Q: The target is a glutaredoxin domain-containing protein from Actinomycetota, possibly just one domain of it.

Target sequence: MAARSDVSQDVATDNQLIMYSTPWCGYCRRLKSQMDRAGIPYTEIDITDDPESTAFVESVNGGNQTVPTVRLPDGRALTNPTLPQLTAALAATS

Starting nanobody: EVQLVESGGGVVQPGGSLRLSCVASRISIAGDMMAWYRQTPGNQRDWLATISNNGYIKYADSVKGRFTVSRDNAKNTVYLQMNSLRPEDTALYYCRDTFRGYWGQGTLVTVSS

Backbone model:
């Protein structure tokens, strides 16, 4: 019987900048555009119908599903940051 | 290498209780959002509960009121207390570190009379 692959890896993914979004979030599109222009690498996660990512966003926003919410590589979160706030926070983690 | 190891599974009667443990090695989970899932043969893993590093907890409707997730960061461990167990709770139970993407290998829970 073929078992499902159950692979766990602790390489690079937990050191990523993650932006939590929804498909129709205007602020999310603006922040993405700013990060792309600045050459800032990130992973976008759509929280729609994803209980893990929704729970994270709720956990840092007092129970609200506020997007964009950005998780820094060190695990801290910023809610709806400006690009300068984001870059300053990234510099502090190095 | 990094491992999540679940334990505490077994055979229990309907209405019974079990407490599952998930111990992490080679990483600290104190800063991580952790989750429990379960899987029956031929199906996708079902999300059950999530616990954040700051104490936020969310449950799937199917287990709310019966299951309780908790953590002990000093022991690098996450727990799932399962009460009022039903035959449909029979499954392989998995711990997951949601930030790092790790899965444990699972611990089997069988609820039968």
């Amino acid at each position: 019987m073929a078992a499902r692959s159950d692979v766990s890896q602790d390489v690079a993914t937990d050191n990523q900048l993650i932006m939590y979004s929804t498909p129709w979030c205007g602020y999310c599109r603006r922040l993405k555009s700013q990060m792309d222009r600045a050459g800032i690498p990130y992973t976008e996660i759509d929280i729609t119908d994803d209980p893990e990512s929704t729970a994270f966003v709720e956990s840092v926003n007092g129970g609200n599903q506020t997007v964009p919410t950005v998780r820094l590589p060190d695990g801290r979160a910023l809610t709806n940051p400006t690009l300068p706030q984001l870059t300053a926070a990234l510099a502090a983690t190095s | 290498e990094v491992q999540l190891v679940e334990s505490g599974g077994g055979v229990v009667q309907p209405g019974g209780s079990l407490r599952l443990s998930c111990v992490a090695s080679r990483i600290s989970i104190a800063g991580d959002m952790m989750a429990w899932y379960r899987q029956t043969p031929g199906n996708q893993r079902d999300w059950l509960a999530t616990i954040s590093n700051n104490g936020y907890i969310k449950y799937a409707d199917s287990v709310k009121g019966r299951f309780t997730v908790s953590r002990d960061n000093a022991k690098n461990t996450v727990y799932l207390q399962m009460n009022s167990l039903r035959p449909e709770d029979t499954a392989l139970y998995y711990c997951r570190d949601t930030f790092r993407g790790y899965w444990g290998q699972g611990t089997l829970v069988t609820v039968s009379s």

Where is the site?

A: It centres on a target helix bearing P51, E52, T54, A55, F56, E58 and S59, with strand residues Y20 and R71 and loop residues D6, Q9, G63 and Q65 nearby. Numbering is sequential along each chain, and all edits are to the binder. The structures, and every verdict on binding, are computed rather than measured.

Q: In I27->K/S52->D/G101->A, I27 has no steady contact, S52 grazes target S59, and G101 grazes target V7 and Q9. How does the variant fare against the starting design?

A: It is predicted to fare far worse, with no reliable pose. The edits cannot be judged separately.

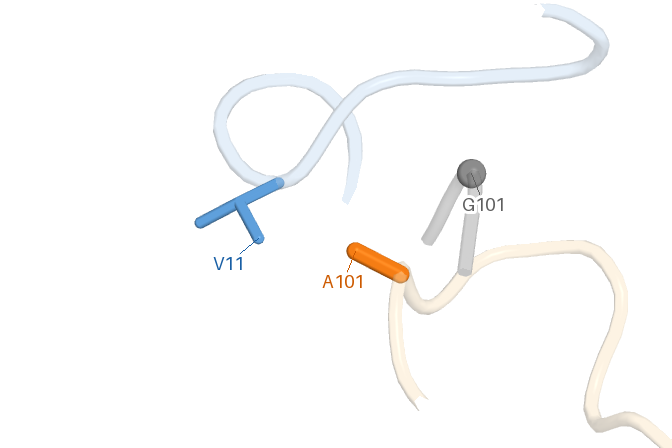
G101->A near target V11, with the old side chain gray, the new one orange and target residues blue. Throughout, dashed lines are the polar contacts of just the one model drawn; only those that persist from model to model count as bonds in the text.

Q: Binder T98, in CDR3, packs against target E52. Does T98->S make the association less stable?

A: No, predicted stability rises, and this becomes the running best. S98 hydrogen-bonds to target E52, perhaps because losing the methyl lets the hydroxyl approach the carboxylate. The pose shifts, and binder M33 and R96 lose their packing on target A55 and E52, respectively.

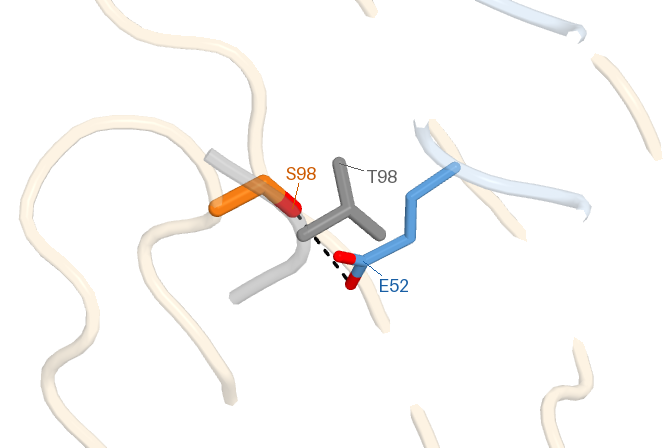
T98->S beside target E52.

Q: Binder M33 packs on target F56, S52 grazes target S59, and K58 rests on target A55 and salt-bridges target E58. Does M33->P/S52->N/K58->R raise, lower or preserve binding?

A: It lowers predicted binding sharply, and no dependable pose emerges. Proline may disrupt the packing at 33, but that edit is not isolated here.

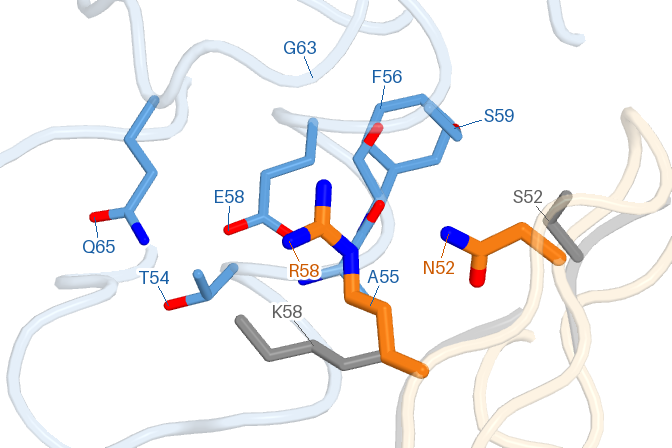
K58->R and S52->N laid onto the earlier pose, near target A55, E58 and S59.

Q: Binder F99 packs on target F56 and R71, while its backbone hydrogen-bonds to target T13 and D14. Is F99->Q worse at binding than the running best?

A: Yes, far worse in the prediction. Q99 keeps the backbone bonds but packs on target D14 instead. The ring's fit against the target's aromatic and arginine side chains seems to matter.

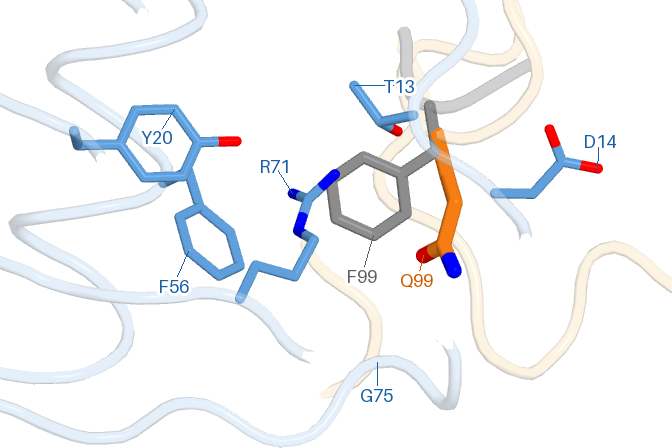
F99->Q among target T13, D14, F56 and R71.

Q: In CDR2, N53 has no steady contact, and K58 touches target A55 and pairs with target E58. After N53->D/K58->R, does binding go down?

A: No, it is predicted to go up, and both edits carry forward. R58 keeps the salt bridge and adds packing on target T54, while D53 makes no steady contact. In the shifted pose, binder M33 reaches target E52, Y37 hydrogen-bonds to target Q9, and Y56 leaves target A55. Neither edit can take the credit from this alone.

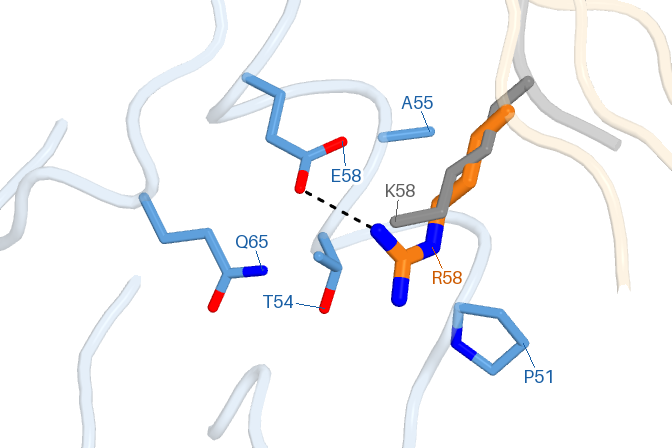
K58->R near target T54, A55 and E58.

Q: Binder A30, in CDR1, has no steady contact. Which binds more strongly, A30->I or the running best?

A: They look equivalent in the model, so the running best stays. I30 also stays clear of the target, and losing binder Y37's bond to target Q9 apparently costs little.

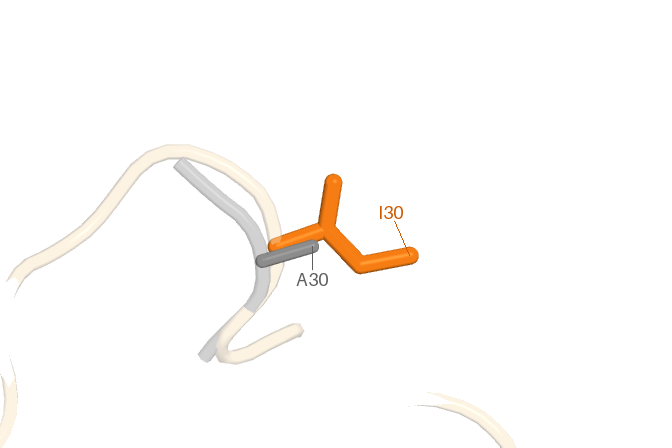
A30->I, with no target residue close enough to draw.

Q: Binder M33, also in CDR1, packs on target E52 and F56. How does M33->I fare?

A: Far worse by prediction, with no trustworthy pose. Isoleucine is hydrophobic too, so the site probably needs methionine's long, flexible, unbranched shape.

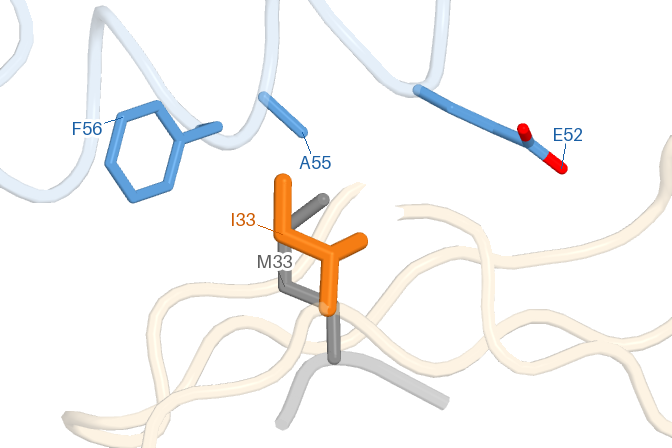
M33->I beside target E52, A55 and F56.

Q: Binder S52 brushes target S59, and S98 hydrogen-bonds to target E52. Does S52->R/S98->L destabilize the association?

A: Yes, the modelled association is much less stable and its pose uncertain. Leucine cannot supply that hydrogen bond, and arginine may crowd position 52; either could be responsible.

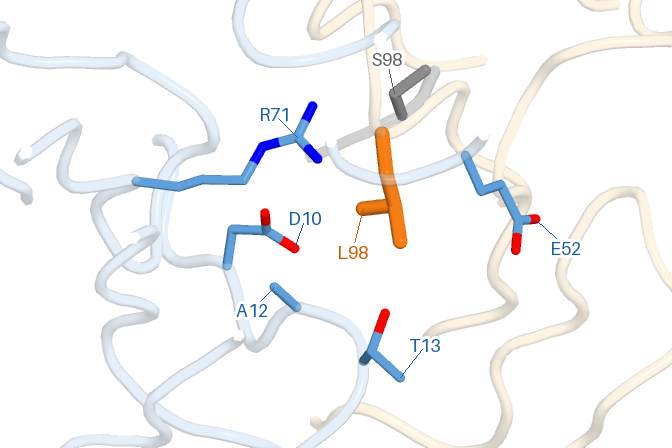
S98->L near target T13, E52 and R71.

Q: Binder N54 hydrogen-bonds to target S59's backbone. R58 packs on target T54 and A55 and pairs with target E58. R96 packs on target Q9, bonds to its backbone and pairs with target E52. What does N54->Y/R58->P/R96->L do to binding?

A: It greatly lowers predicted binding, leaving no credible pose. Removing the positive partners of both target glutamates is a plausible cause, though the edits are not separated.

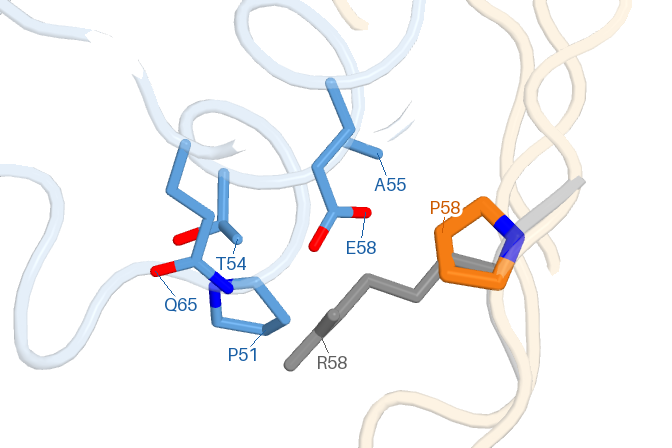
R58->P laid onto the earlier pose, near target T54, A55 and E58.

Q: R58->K alone restores the original residue where arginine touches target T54, A55 and E58. Is it worse than the running best?

A: No, it is predicted to be equivalent, and R58 stays. Lysine keeps the salt bridge and the contact with target A55 but loses target T54, while binder Y56 regains target A55. Either positive residue seems to serve, hinting that N53->D contributed to the earlier gain in a way its contacts do not explain.

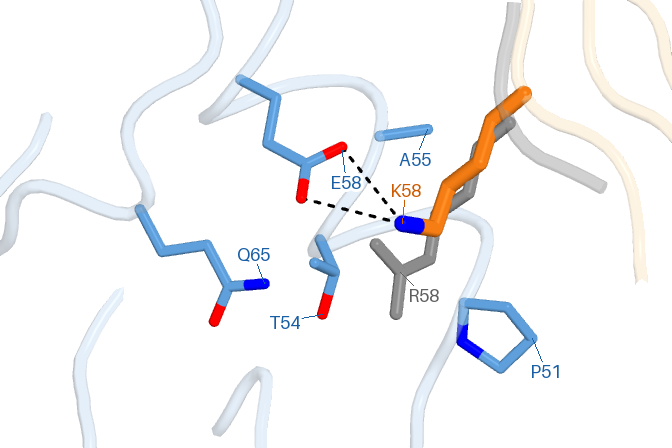
R58->K near target T54, A55 and E58.

Q: Binder S28 and A30 have no steady contacts, and S52 skims target S59. Does binding drop after S28->T/A30->I/S52->A?

A: No, it is expected to rise, and this becomes the running best. T28 and I30 make no steady contact, A52 still skims target S59, and binder Y56 gains packing on target G63. A30->I alone was neutral, so the gain probably involves the other edits or the combination.

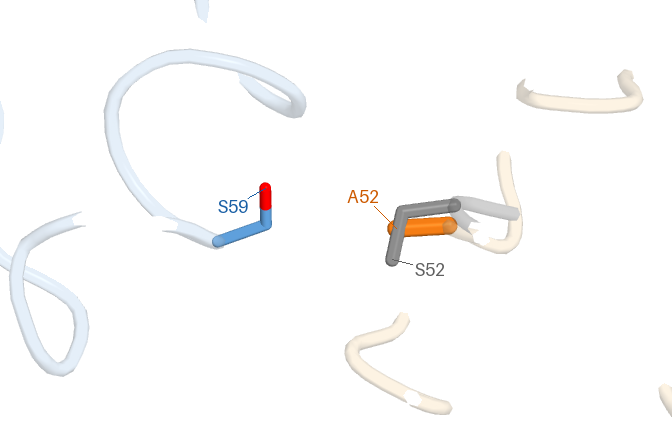
S52->A beside target S59.

Q: Binder Y56 hydrogen-bonds to target E58 and packs on target E58, S59 and G63. R58 pairs with that same glutamate, and S98 bonds to target E52. How does Y56->F/R58->H/S98->T rank against the running best?

A: The running best is predicted to bind far more strongly, and the variant has no convincing pose. Phenylalanine lacks the hydroxyl and histidine is mostly uncharged, so target E58 may lose its partners. Threonine also undoes an earlier gain.

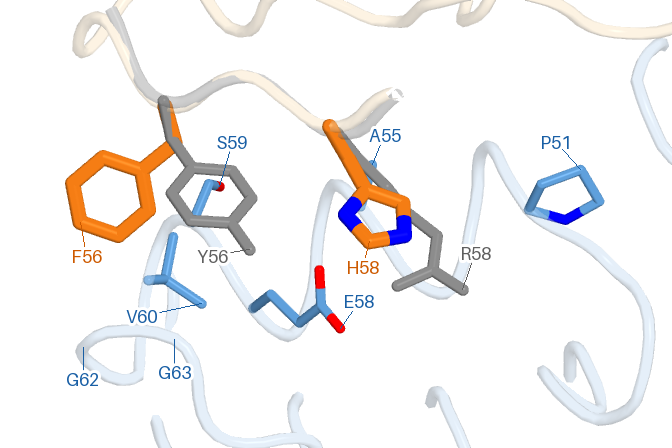
R58->H and Y56->F laid onto the earlier pose, near target E58, S59 and G63.

Q: M33->P, now alone, replaces the methionine lying against target E52 and F56. How does it fare?

A: It is predicted to fare far worse. P33 only grazes target F56, the pose shifts, and binder R58 leaves target T54. Like isoleucine, proline probably cannot match methionine's reach.

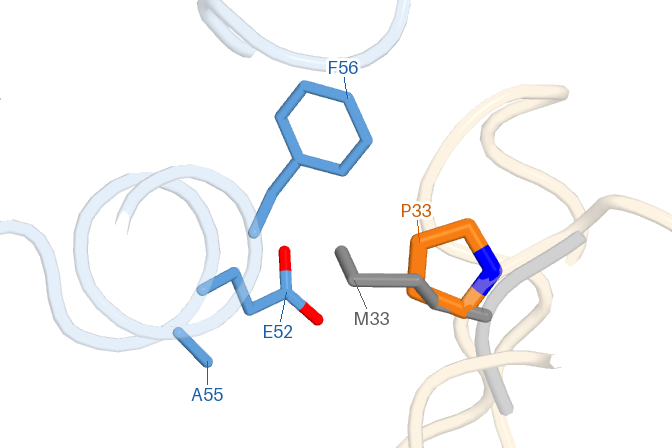
M33->P near target E52, A55 and F56.

Q: Binder F99 lies against target F56 and R71. Does F99->D make the association less stable?

A: Yes, the computed association is less stable. D99 salt-bridges target R71 but gives up the packing. As the pose shifts, binder M33 gains packing on target A55, while binder W47 packs on target E52 and T50 hydrogen-bonds to it. These additions apparently cannot replace the ring.

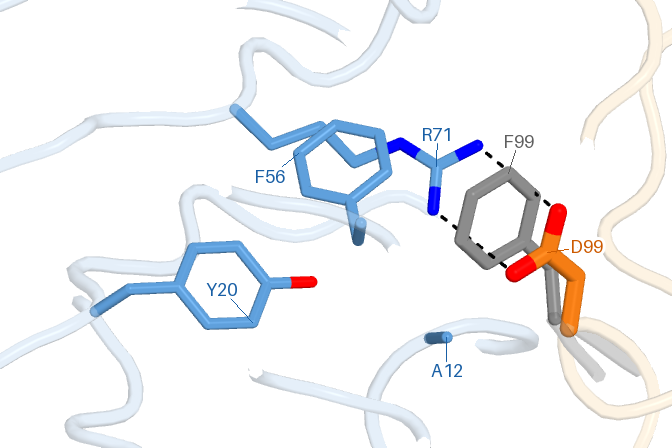
F99->D near target Y20, F56 and R71.

Q: Binder R58 touches target T54 and A55 and pairs with target E58, while S98 bonds to target E52. Does R58->W/S98->N raise, lower or preserve binding?

A: It lowers predicted binding steeply, with no reliable pose. Tryptophan removes the charge and asparagine may be too large at 98, but their shares are unknown.

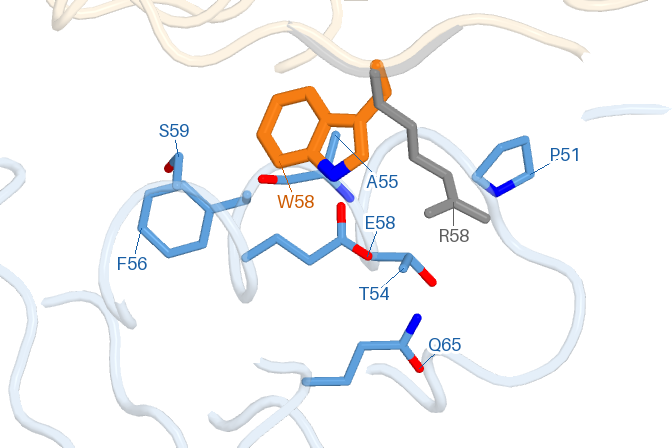
R58->W laid onto the earlier pose, near target T54, A55 and E58.

Q: Binder T50, in CDR2, packs on target A55. Is T50->Y worse than the running best?

A: Yes, it is predicted to be much worse, and no pose is dependable. A tyrosine ring probably cannot fit where threonine sits close against the helix.

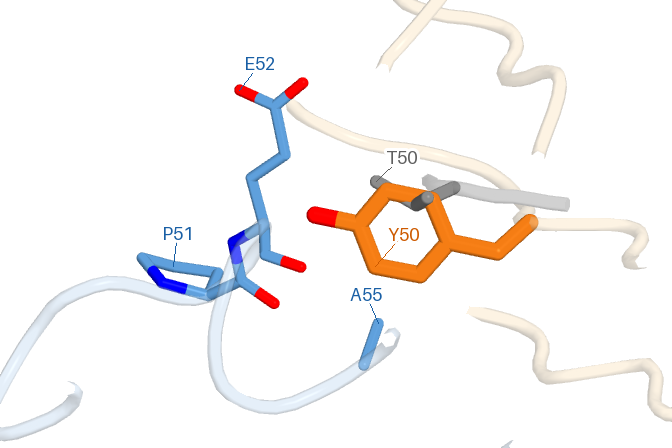
T50->Y near target P51, E52 and A55.

Q: Binder G31 and G101 have no steady contacts, and R58 touches target T54, A55 and E58. After G31->F/R58->K/G101->S, does binding fall?

A: Yes, predicted binding falls a long way. F31 makes no steady contact, K58 keeps the salt bridge, and S101 bonds to target D10's backbone and packs on target A12. Binder R96 gains a salt bridge with target D10, and Y56 trades target G63 for A55. The contacts do not explain the drop. R58->K was neutral earlier, so replacing one or both glycines may strain the loops.

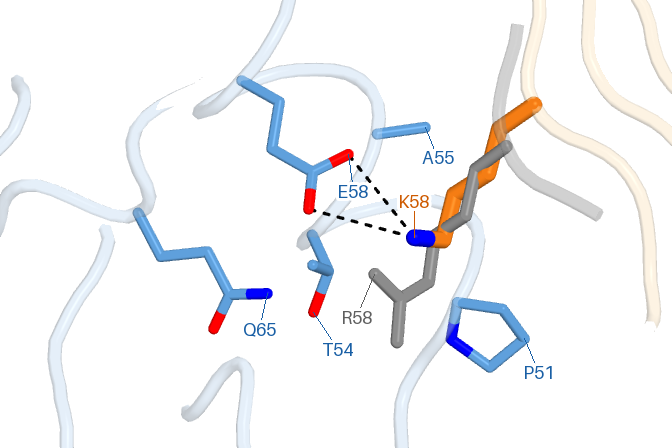
R58->K beside target T54, A55 and E58.

Q: Which design is best overall?

A: The one carrying S28->T/A30->I/S52->A/N53->D/K58->R/T98->S. It is predicted to bind far better than the start, with a confidently modelled interface.

Final sequence: EVQLVESGGGVVQPGGSLRLSCVASRITIIGDMMAWYRQTPGNQRDWLATIADNGYIRYADSVKGRFTVSRDNAKNTVYLQMNSLRPEDTALYYCRDSFRGYWGQGTLVTVSS

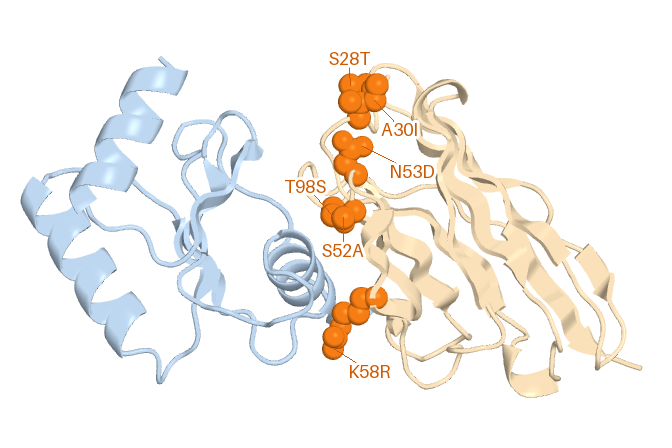
The final complex, with the target pale blue, the binder pale orange and side chains that differ from the start as orange spheres.

Q: What does this target want from a binder?

A: The predictions favor partners for the helix's glutamates. Target E52 takes a salt bridge from binder R96 and hydrogen bonds from Y37 and S98, where serine beats threonine. Target E58 takes a hydrogen bond from binder Y56 and a positive charge, arginine or lysine, at binder position 58.

They also favor well-fitted packing: flexible M33 and aromatic F99 against target F56, with F99 also on target R71, and compact T50 against target A55. Binder W47 on target P51 and N54 at target S59's backbone complete the interface.

The predictions argue against isoleucine or proline at binder position 33, glutamine or aspartate at 99, and a bulky ring at 50. Less certainly, because those edits came in groups, they discourage removing the charges at 58 and 96, enlarging 52 or 98, and replacing the glycines at 31 and 101.